The target is a bacterial protein of the nuclear transport factor 2 family.

Target sequence: MMTEGEKLIIELFEKIKKQQWDDIDKFIHPAFQSVHQDGSRNKEEEITTLKGLHMGEYYLSDFKMTQEQSLMVVTYTVRAQELIDGKHTLTKPSQRLSVFVKSRGRWRWLAHANFIPIEEVK

Starting nanobody, numbered sequentially along the chain: QVQLQESGGGLVQAGGSLRLSCAASGGDLRAYPIGWFRQAPGKEREFVAASSAFNGKTYYADSVRGRFTISRDNAKNTVYLEMNSLKPEDTAVYYCAAAYSDGWRWNDPESYPFWGQGTQVTVSS

Co-folded model of the target and the binder:
């Protein structure tokens, strides 16, 4: 049985994979902020970066979530296919934290943290 | 996918200046961290400078700090490397590279999946 947090993350990744940018714009809160290895981003910057991914298939695991009224915090692990030289290449696993806020009956992506990928041990 | 083309290399005397350009096509450079690397004959490719996708954070190898400047012109979809006070030891093929934010390590060439073809810089004594 999928939790509401899992459904929100899957919805996000489906929109990215299918390049549904109008839907993504409605899904992301105007005050969105995120932290990545290359710095912090606002909503416009995040969408610009997402457009550059050309993401293929994705694989999600290790879901944990906490809901407090209108806030949903979700942590998870992802591997995704990125396009490199015409081929989809699977990333290393990386941990994520996302925050959603519910307003007028709709969840919106409010914040995101992208953790450094898990390195392979030799 | 993003494709990168360097230009602006050439022959310059020691103490001189040169500006390298890295023009992108097939993608928006704002979406990518960008790095400059160089490789002299018989040596490993080494880090020169890098720029985050946003917020203007830049990184430099100690050997070029204070002499080289990385910058972006988003309107032209181009990244520059301005090189001043050039020395013979700066002689190398210079490459620009782009990465996805996830897994990016600014000084590690293996974290950059996209590379230009390189441009030769030769600094004479």
């Amino acid at each position: 049985m999928m939790t509401e947090g899992e459904k929100l993350i899957i919805e996000l990744f489906e929109k990215i994979k299918k390049q549904q940018w109008d839907d993504i714009d409605k899904f992301i809160h105007p005050a969105f902020q995120s932290v990545h290895q290359d710095g912090s981003r606002n909503k416009e910057e995040e969408i610009t970066t997402l457009k550059g991914l050309h993401m293929g298939e994705y694989y999600l695991s290790d879901f944990k979530m906490t809901q407090e009224q209108s806030l949903m915090v979700v942590t998870y692990t992802v591997r995704a296919q990125e396009l490199i030289d015409g081929k989809h290449t699977l990333t290393k696993p990386s941990q994520r934290l996302s925050v959603f806020v519910k307003s007028r009956g709709r969840w919106r992506w409010l914040a995101h943290a992208n953790f450094i990928p898990i390195e392979e041990v030799k | 996918q993003v494709q990168l083309q360097e230009s602006g290399g050439g022959l310059v005397q020691a103490g001189g200046s040169l500006r390298l350009s890295c023009a992108a096509s097939g993608g928006d450079l704002r979406a990518y961290p960008i790095g400059w690397f160089r490789q002299a004959p018989g040596k490993e490719r080494e880090f020169v400078a890098a720029s985050s996708a946003f917020n203007g954070k830049t990184y430099y190898a100690d050997s070029v700090r204070g002499r080289f400047t990385i910058s972006r012109d988003n309107a032209k979809n181009t990244v520059y490397l301005e090189m001043n006070s050039l020395k013979p030891e700066d002689t190398a093929v210079y490459y620009c590279a782009a990465a996805y934010s996830d897994g990016w390590r600014w000084n590690d060439p293996e974290s950059y999946p996209f590379w230009g073809q390189g441009t030769q810089v030769t600094v004479s004594s």

All structures and effects described here come from computation, and none was measured by experiment.

The first design makes the binder changes Tyr100Val/Trp104Phe/Ser111Asp, all in CDR3. Tyr100 rests against target Leu53 and Glu82 and hydrogen-bonds to the Leu83 backbone, Trp104 lies on target Asp38, and Ser111 has no lasting contact. From what the model says, this set likely diminishes binding greatly. No reliable pose emerges. Shrinking both aromatic residues may remove too much contact surface, though the changes cannot be judged separately.

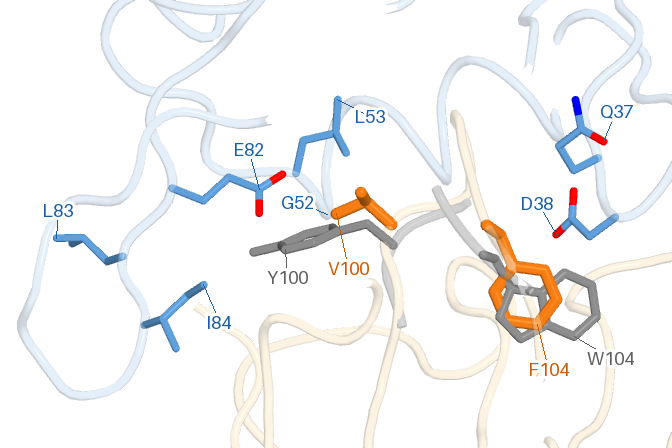
Tyr100Val/Trp104Phe near target Asp38, Leu53, Glu82 and Leu83, with old side chains in gray, new ones in orange and target residues in blue. These views use one predicted model apiece and draw its polar contacts as dashes; a bond that most other predictions lack is treated as absent in the text.

Next, Trp104Phe alone alters the ring that lies on target Asp38. If the binder is given this change, it is predicted to bind worse than the starting design, still the running best. Phenylalanine keeps touching Asp38, so the contacts do not explain the drop, although its smaller ring may cover this target loop less well.

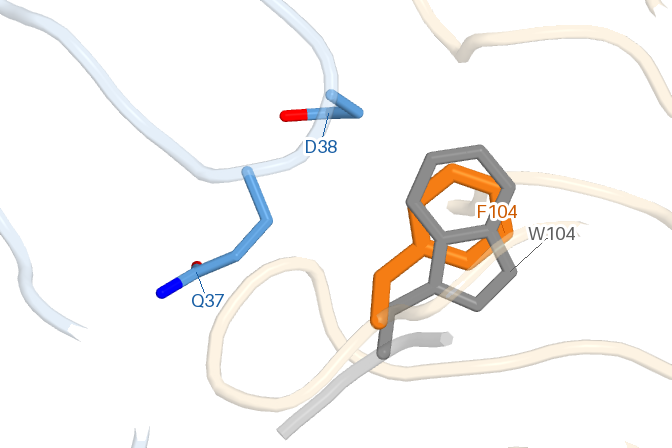
Trp104Phe beside target Gln37 and Asp38.

Trp104Ser puts a small polar side chain in place of the same ring over target Asp38. I'd call it a heavy loser for predicted binding. The model cannot place the binder with confidence, perhaps because serine is too short to supply the packing that tryptophan gave.

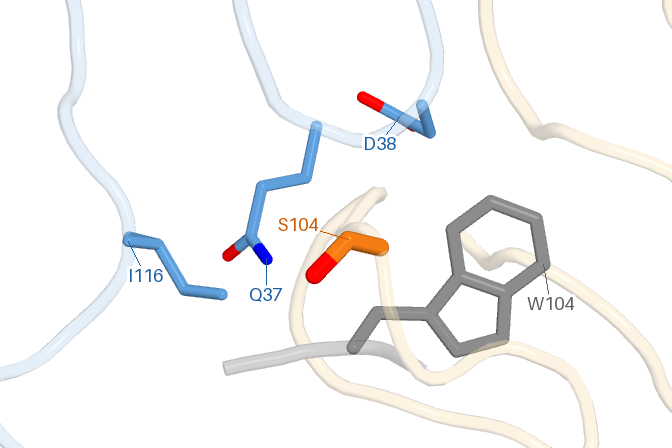
Trp104Ser, laid onto the earlier pose, with target Gln37, Asp38 and Ile116.

Asp28Asn/Pro33Arg/Trp104His reaches into CDR1 as well. Binder Asp28 only grazes target Thr48, while Pro33 and Trp104 both lean on target Asp38. Set against the running best, this design underperforms in the prediction. The binder docks differently: Asn28 hydrogen-bonds to target Glu45, Arg33 finds no stable partner, and His104 makes a backbone hydrogen bond to target Asp85. Losing the packing around Asp38 may be what unseats the earlier pose.

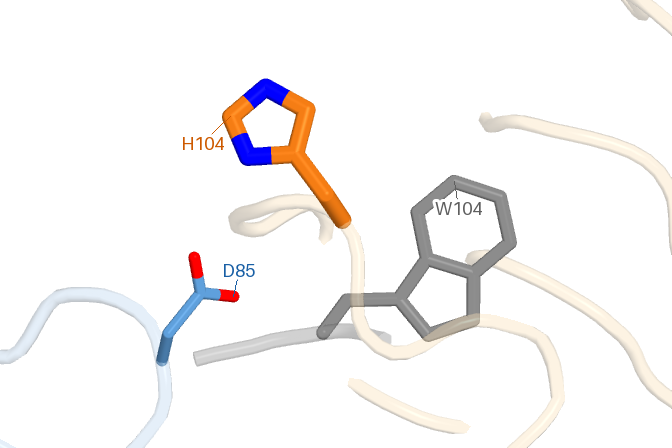
Trp104His near target Asp85, with the old binder laid onto the new pose.

Asn55Ser/Trp104Leu/Arg105Gln changes a CDR2 asparagine that brushes target Gly39 and Ser40, the tryptophan on target Asp38, and an arginine salt-bridged to target Glu119. As modeled, it appears to enhance binding, and it becomes the running best. Ser55 and Gln105 make no steady contact, but Leu104 forms a backbone hydrogen bond to target Gln37.

Elsewhere, binder Asp28 settles on target Thr48, binder Arg30 pairs with target Glu44, and binder Asp102 trades its salt bridge to target Arg96 for a hydrogen bond to His36. Binder Pro33 leaves target Asp38, and binder Tyr100 loses its bond to target Leu83. The gain may come from this broader resettling, and no single change can be credited.

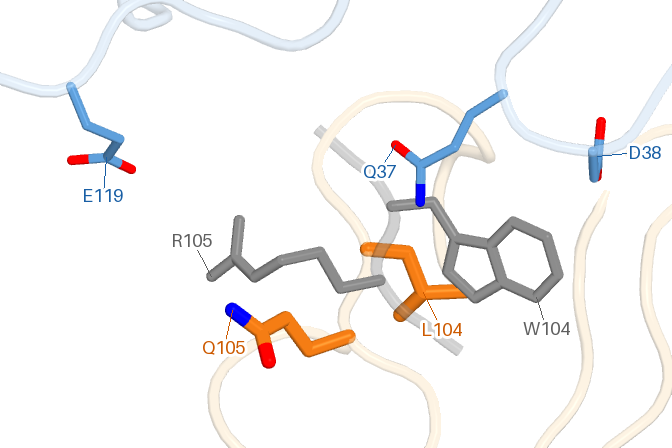
Trp104Leu/Arg105Gln with target Gln37, Asp38 and Glu119.

On that new base comes Phe54Arg/Ser101Asn/Leu104Phe. Binder Phe54 packs against target Arg41 and the helix residues Glu45 and Thr48, Ser101 hydrogen-bonds to target Asp38 and Arg41, and Leu104 holds target Gln37 through the backbone. The model says this set likely diminishes binding severely. It yields no trustworthy pose. An arginine at 54 would bring positive charge close to target Arg41, one possible cause among several.

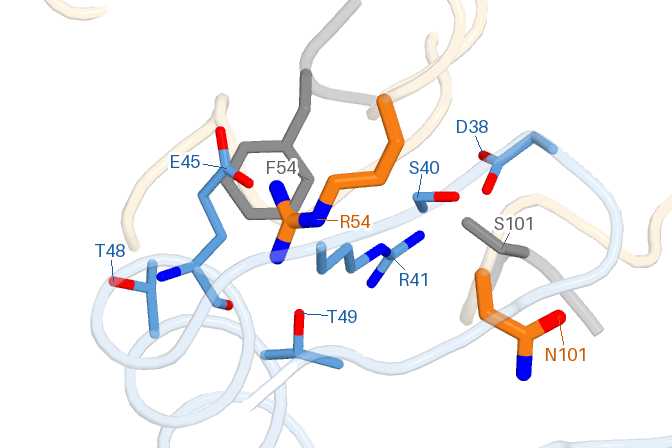
Phe54Arg/Ser101Asn, laid onto the earlier pose, with target Asp38, Arg41, Glu45 and Thr48.

Phe54Trp alone enlarges the CDR2 ring that sits against target Arg41, Glu45 and Thr48. Given this change, the binder is expected to bind far worse. No dependable pose is found, so there are no contacts to explain the loss. The larger ring may be hard to seat with the binder's loops as they stand.

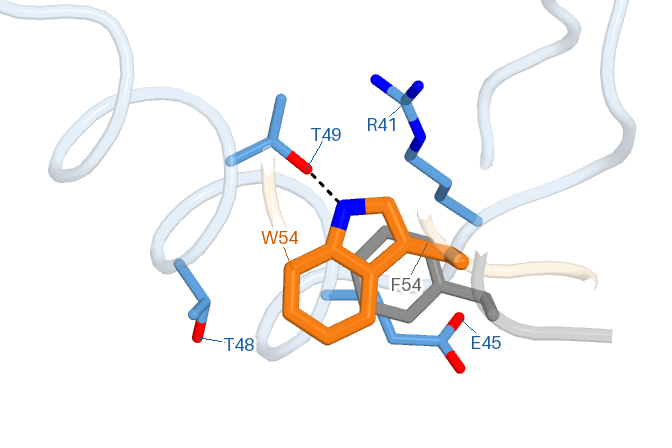
Phe54Trp with target Arg41, Glu45, Thr48 and Thr49.

Tyr100Phe removes the hydroxyl from the binder ring that now touches target Leu53 and Glu82. I'd call it roughly neutral for predicted binding, and the running best stays. Phe100 keeps those contacts and also reaches target Ile84, which suggests that the ring does most of the work in this design.

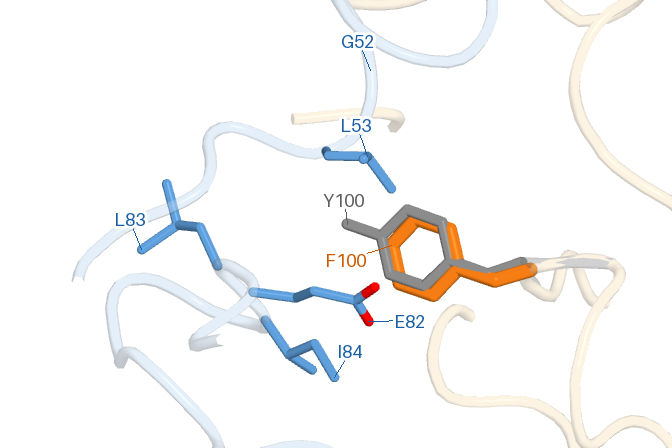
Tyr100Phe with target Leu53, Glu82 and Ile84.

Ser55His/Lys57Arg/Leu104Tyr replaces two CDR2 residues that have no lasting target contact, along with the leucine whose backbone bonds to target Gln37. In predicted standing, it outperforms the running best and takes its place. His55 lies against target Gly39 and Ser40 and hydrogen-bonds to the Ser40 backbone. Arg57 just reaches target Asp38, and Tyr104 keeps the backbone bond to Gln37 while also packing on it. Binder Tyr100 regains its bond to target Leu83, while binder Ser101 loses its bond to Asp38. Polar rings plausibly suit this stretch of the target because they can both cover it and hydrogen-bond to it, but the credit belongs to the set.

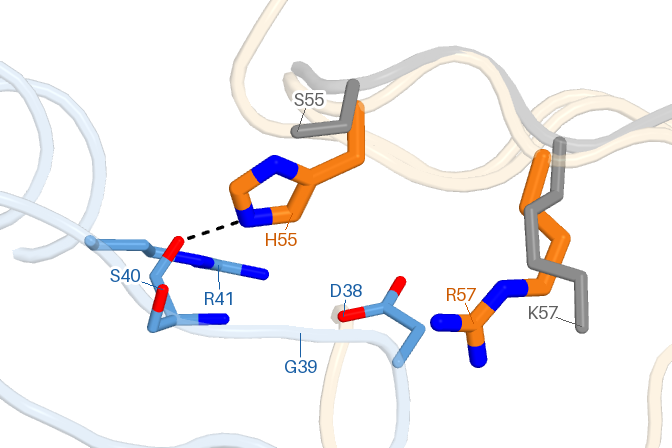
Ser55His/Lys57Arg with target Asp38, Gly39 and Ser40.

The following design is Asp28Thr/Phe54His/Asp102Gly. Binder Asp28 touches target Thr48, and Phe54 covers target Arg41, Glu45 and Thr48. Asp102 packs on target His36 and Asn114 and hydrogen-bonds to His36 and the Gln37 backbone. The modeled set appears to impair binding badly. The binder has no convincing placement. Glycine removes the carboxylate at 102 and loosens the loop, while histidine offers less nonpolar surface at 54, and either could contribute.

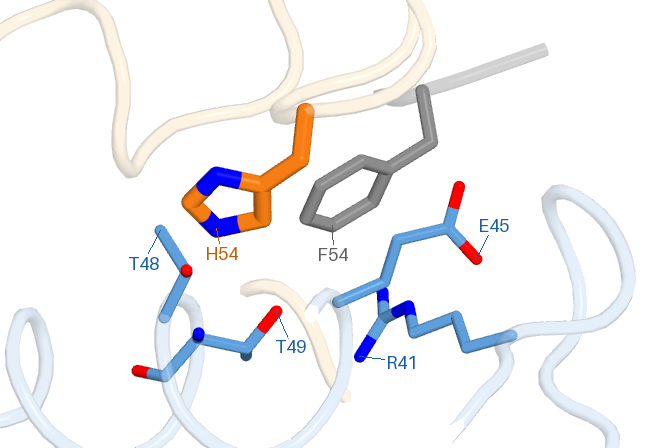
Phe54His with target Arg41, Glu45, Thr48 and Thr49.

Phe54Trp is now made on the binder carrying His55, Arg57 and Tyr104, where the phenylalanine still meets target Arg41, Glu45 and Thr48. From what the model says, it likely enhances binding, and it is carried forward. Trp54 keeps that packing and adds a hydrogen bond to target Thr49, presumably through its ring NH. Binder Ala31 shifts from target Thr48 to Thr49, and binder Asp102 gains a salt bridge to target Arg41 and a hydrogen bond to Asn114. The same change fared far worse before Ser55His/Lys57Arg/Leu104Tyr, so those neighbors may steady a pose in which the larger ring fits.

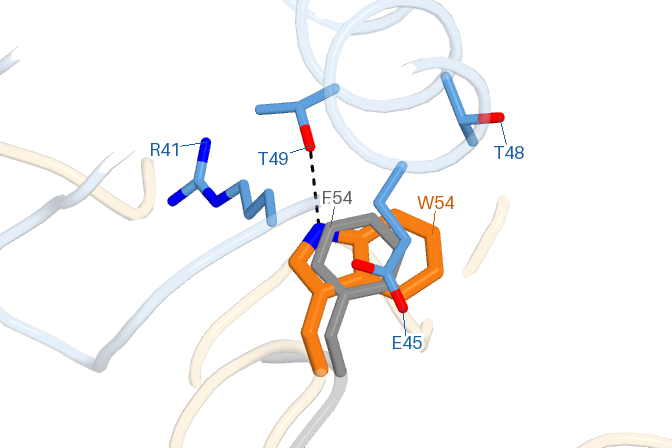
Phe54Trp beside target Arg41, Glu45, Thr48 and Thr49.

Ala31Glu/Ser52Phe/Gln105Lys alters small binder residues lying against target Thr49 and Asp38, respectively, plus a glutamine without a steady partner. With these changes, the binder is predicted to bind much worse. No secure pose results. Larger side chains at 31 and 52 may crowd the interface, and binder Glu31 could also be repelled by target Glu45.

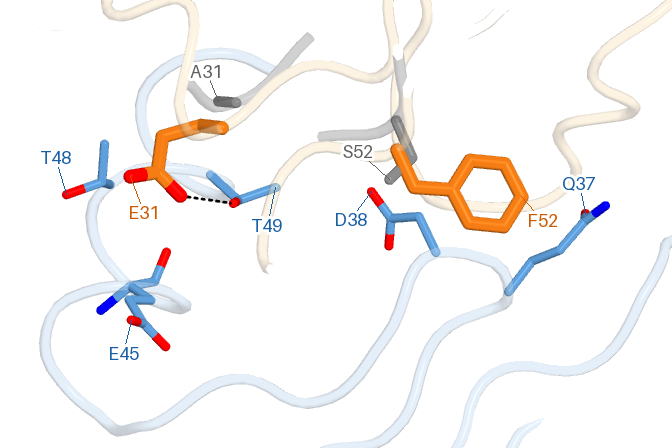
Ala31Glu/Ser52Phe with target Asp38, Glu45, Thr48 and Thr49.

Tyr100Pro/Ser101Gly/Tyr104Phe returns to CDR3. Binder Tyr100 packs on target Leu53, Glu82 and Ile84 and bonds to the Leu83 backbone. Ser101 hydrogen-bonds to target Arg41, and Tyr104 now both packs against and hydrogen-bonds to target Gln37 and Asp38. I'd call this set a loser by a wide margin for computed binding. The model settles on no clear pose. Adjacent proline and glycine could reshape the loop, on top of the lost ring and hydroxyl groups.

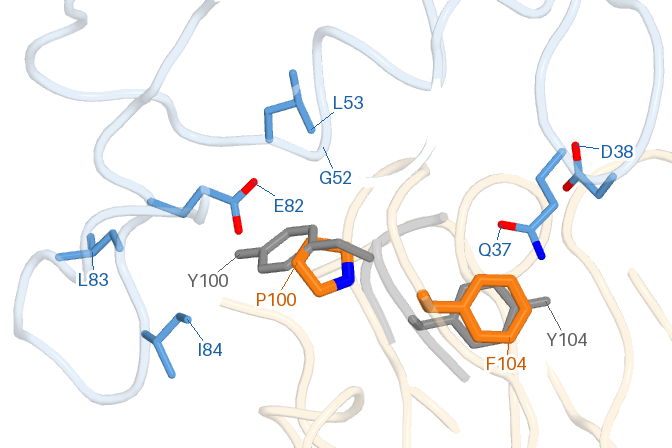
Tyr100Pro/Tyr104Phe with target Gln37, Asp38, Leu53, Glu82, Leu83 and Ile84.

Tyr100His/Tyr104Pro/Phe114Leu changes the same two binder tyrosines, one by target Leu53 and Glu82 and the other on Gln37 and Asp38, together with a phenylalanine resting on target Ile84. Against the running best, it falls far short in the prediction. Its placement is uncertain. Aromatic surface shrinks at each position, and proline has no backbone NH, which may break the bond to target Gln37.

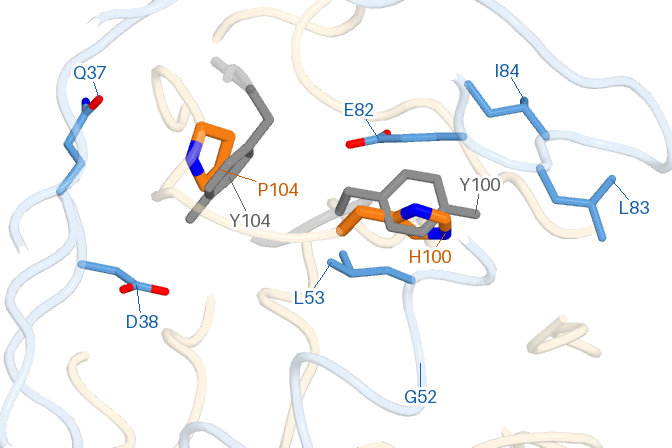
Tyr100His/Tyr104Pro with target Gln37, Asp38, Leu53, Glu82 and Ile84.

Tyr100Trp/Ser101Arg/Tyr104Asp again replaces those tyrosines, along with the serine bonded to target Arg41. In the model, it appears to impair binding greatly, and no credible pose is left. Like charges may be part of the reason, since binder Arg101 would sit near target Arg41 and binder Asp104 near target Asp38. The extra bulk at 100 and 101 may also interfere.

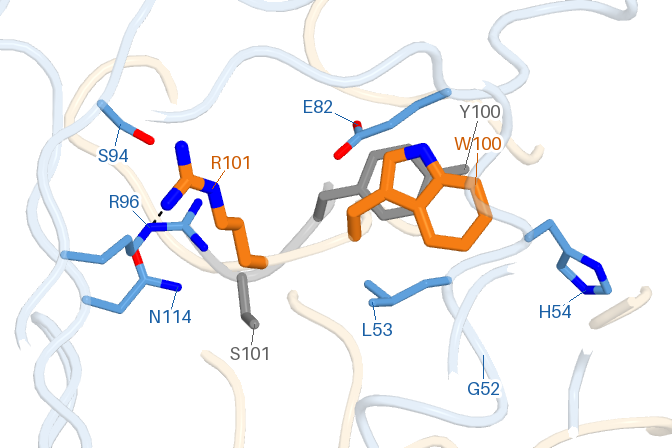
Tyr100Trp/Ser101Arg with target Leu53, His54, Glu82, Arg96 and Asn114.

The best design overall differs from the start by Phe54Trp/Asn55His/Lys57Arg/Trp104Tyr/Arg105Gln. It is predicted to bind far better than the starting nanobody, with a confidently modeled interface.

Final sequence: QVQLQESGGGLVQAGGSLRLSCAASGGDLRAYPIGWFRQAPGKEREFVAASSAWHGRTYYADSVRGRFTISRDNAKNTVYLEMNSLKPEDTAVYYCAAAYSDGYQWNDPESYPFWGQGTQVTVSS

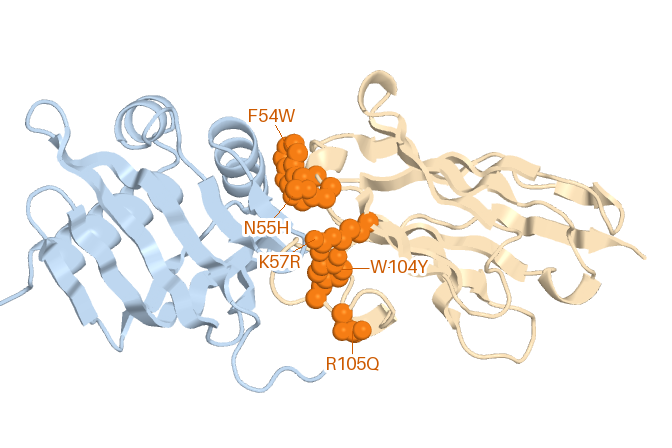
The final complex, with the target in pale blue, the binder in pale orange and the side chains that differ from the start as orange spheres.

The predictions favor a binder that grips the target from His36 to Arg41, with aromatic packing on either side. Along that stretch, the best design uses Tyr104 on target Gln37 and Asp38, backbone bonds from positions 103 and 104 to Gln37, His55 on target Gly39 and Ser40, and Arg57 bonded to the Asp38 backbone. A small polar Ser101 meets target Arg41, and an acidic Asp102 links target His36, Arg41 and Asn114. These roles are read from the modeled contacts, since none was tested alone in this design.

On one side, the target helix bearing Glu45, Thr48 and Thr49 favors a large ring at binder position 54, with tryptophan preferred only once His55, Arg57 and Tyr104 are present. On the other, target Leu53, Glu82 and Ile84 take a ring at binder position 100, where tyrosine and phenylalanine fared about equally, and binder Pro113 and Phe114 add cover on Ile84.

The predictions disfavor a small side chain such as serine at 104. With less certainty, because these changes came in groups, they also argue against bulk at 31, 52 and 101, new prolines or glycines in the contacting part of CDR3, and like charges facing target Asp38 or Arg41.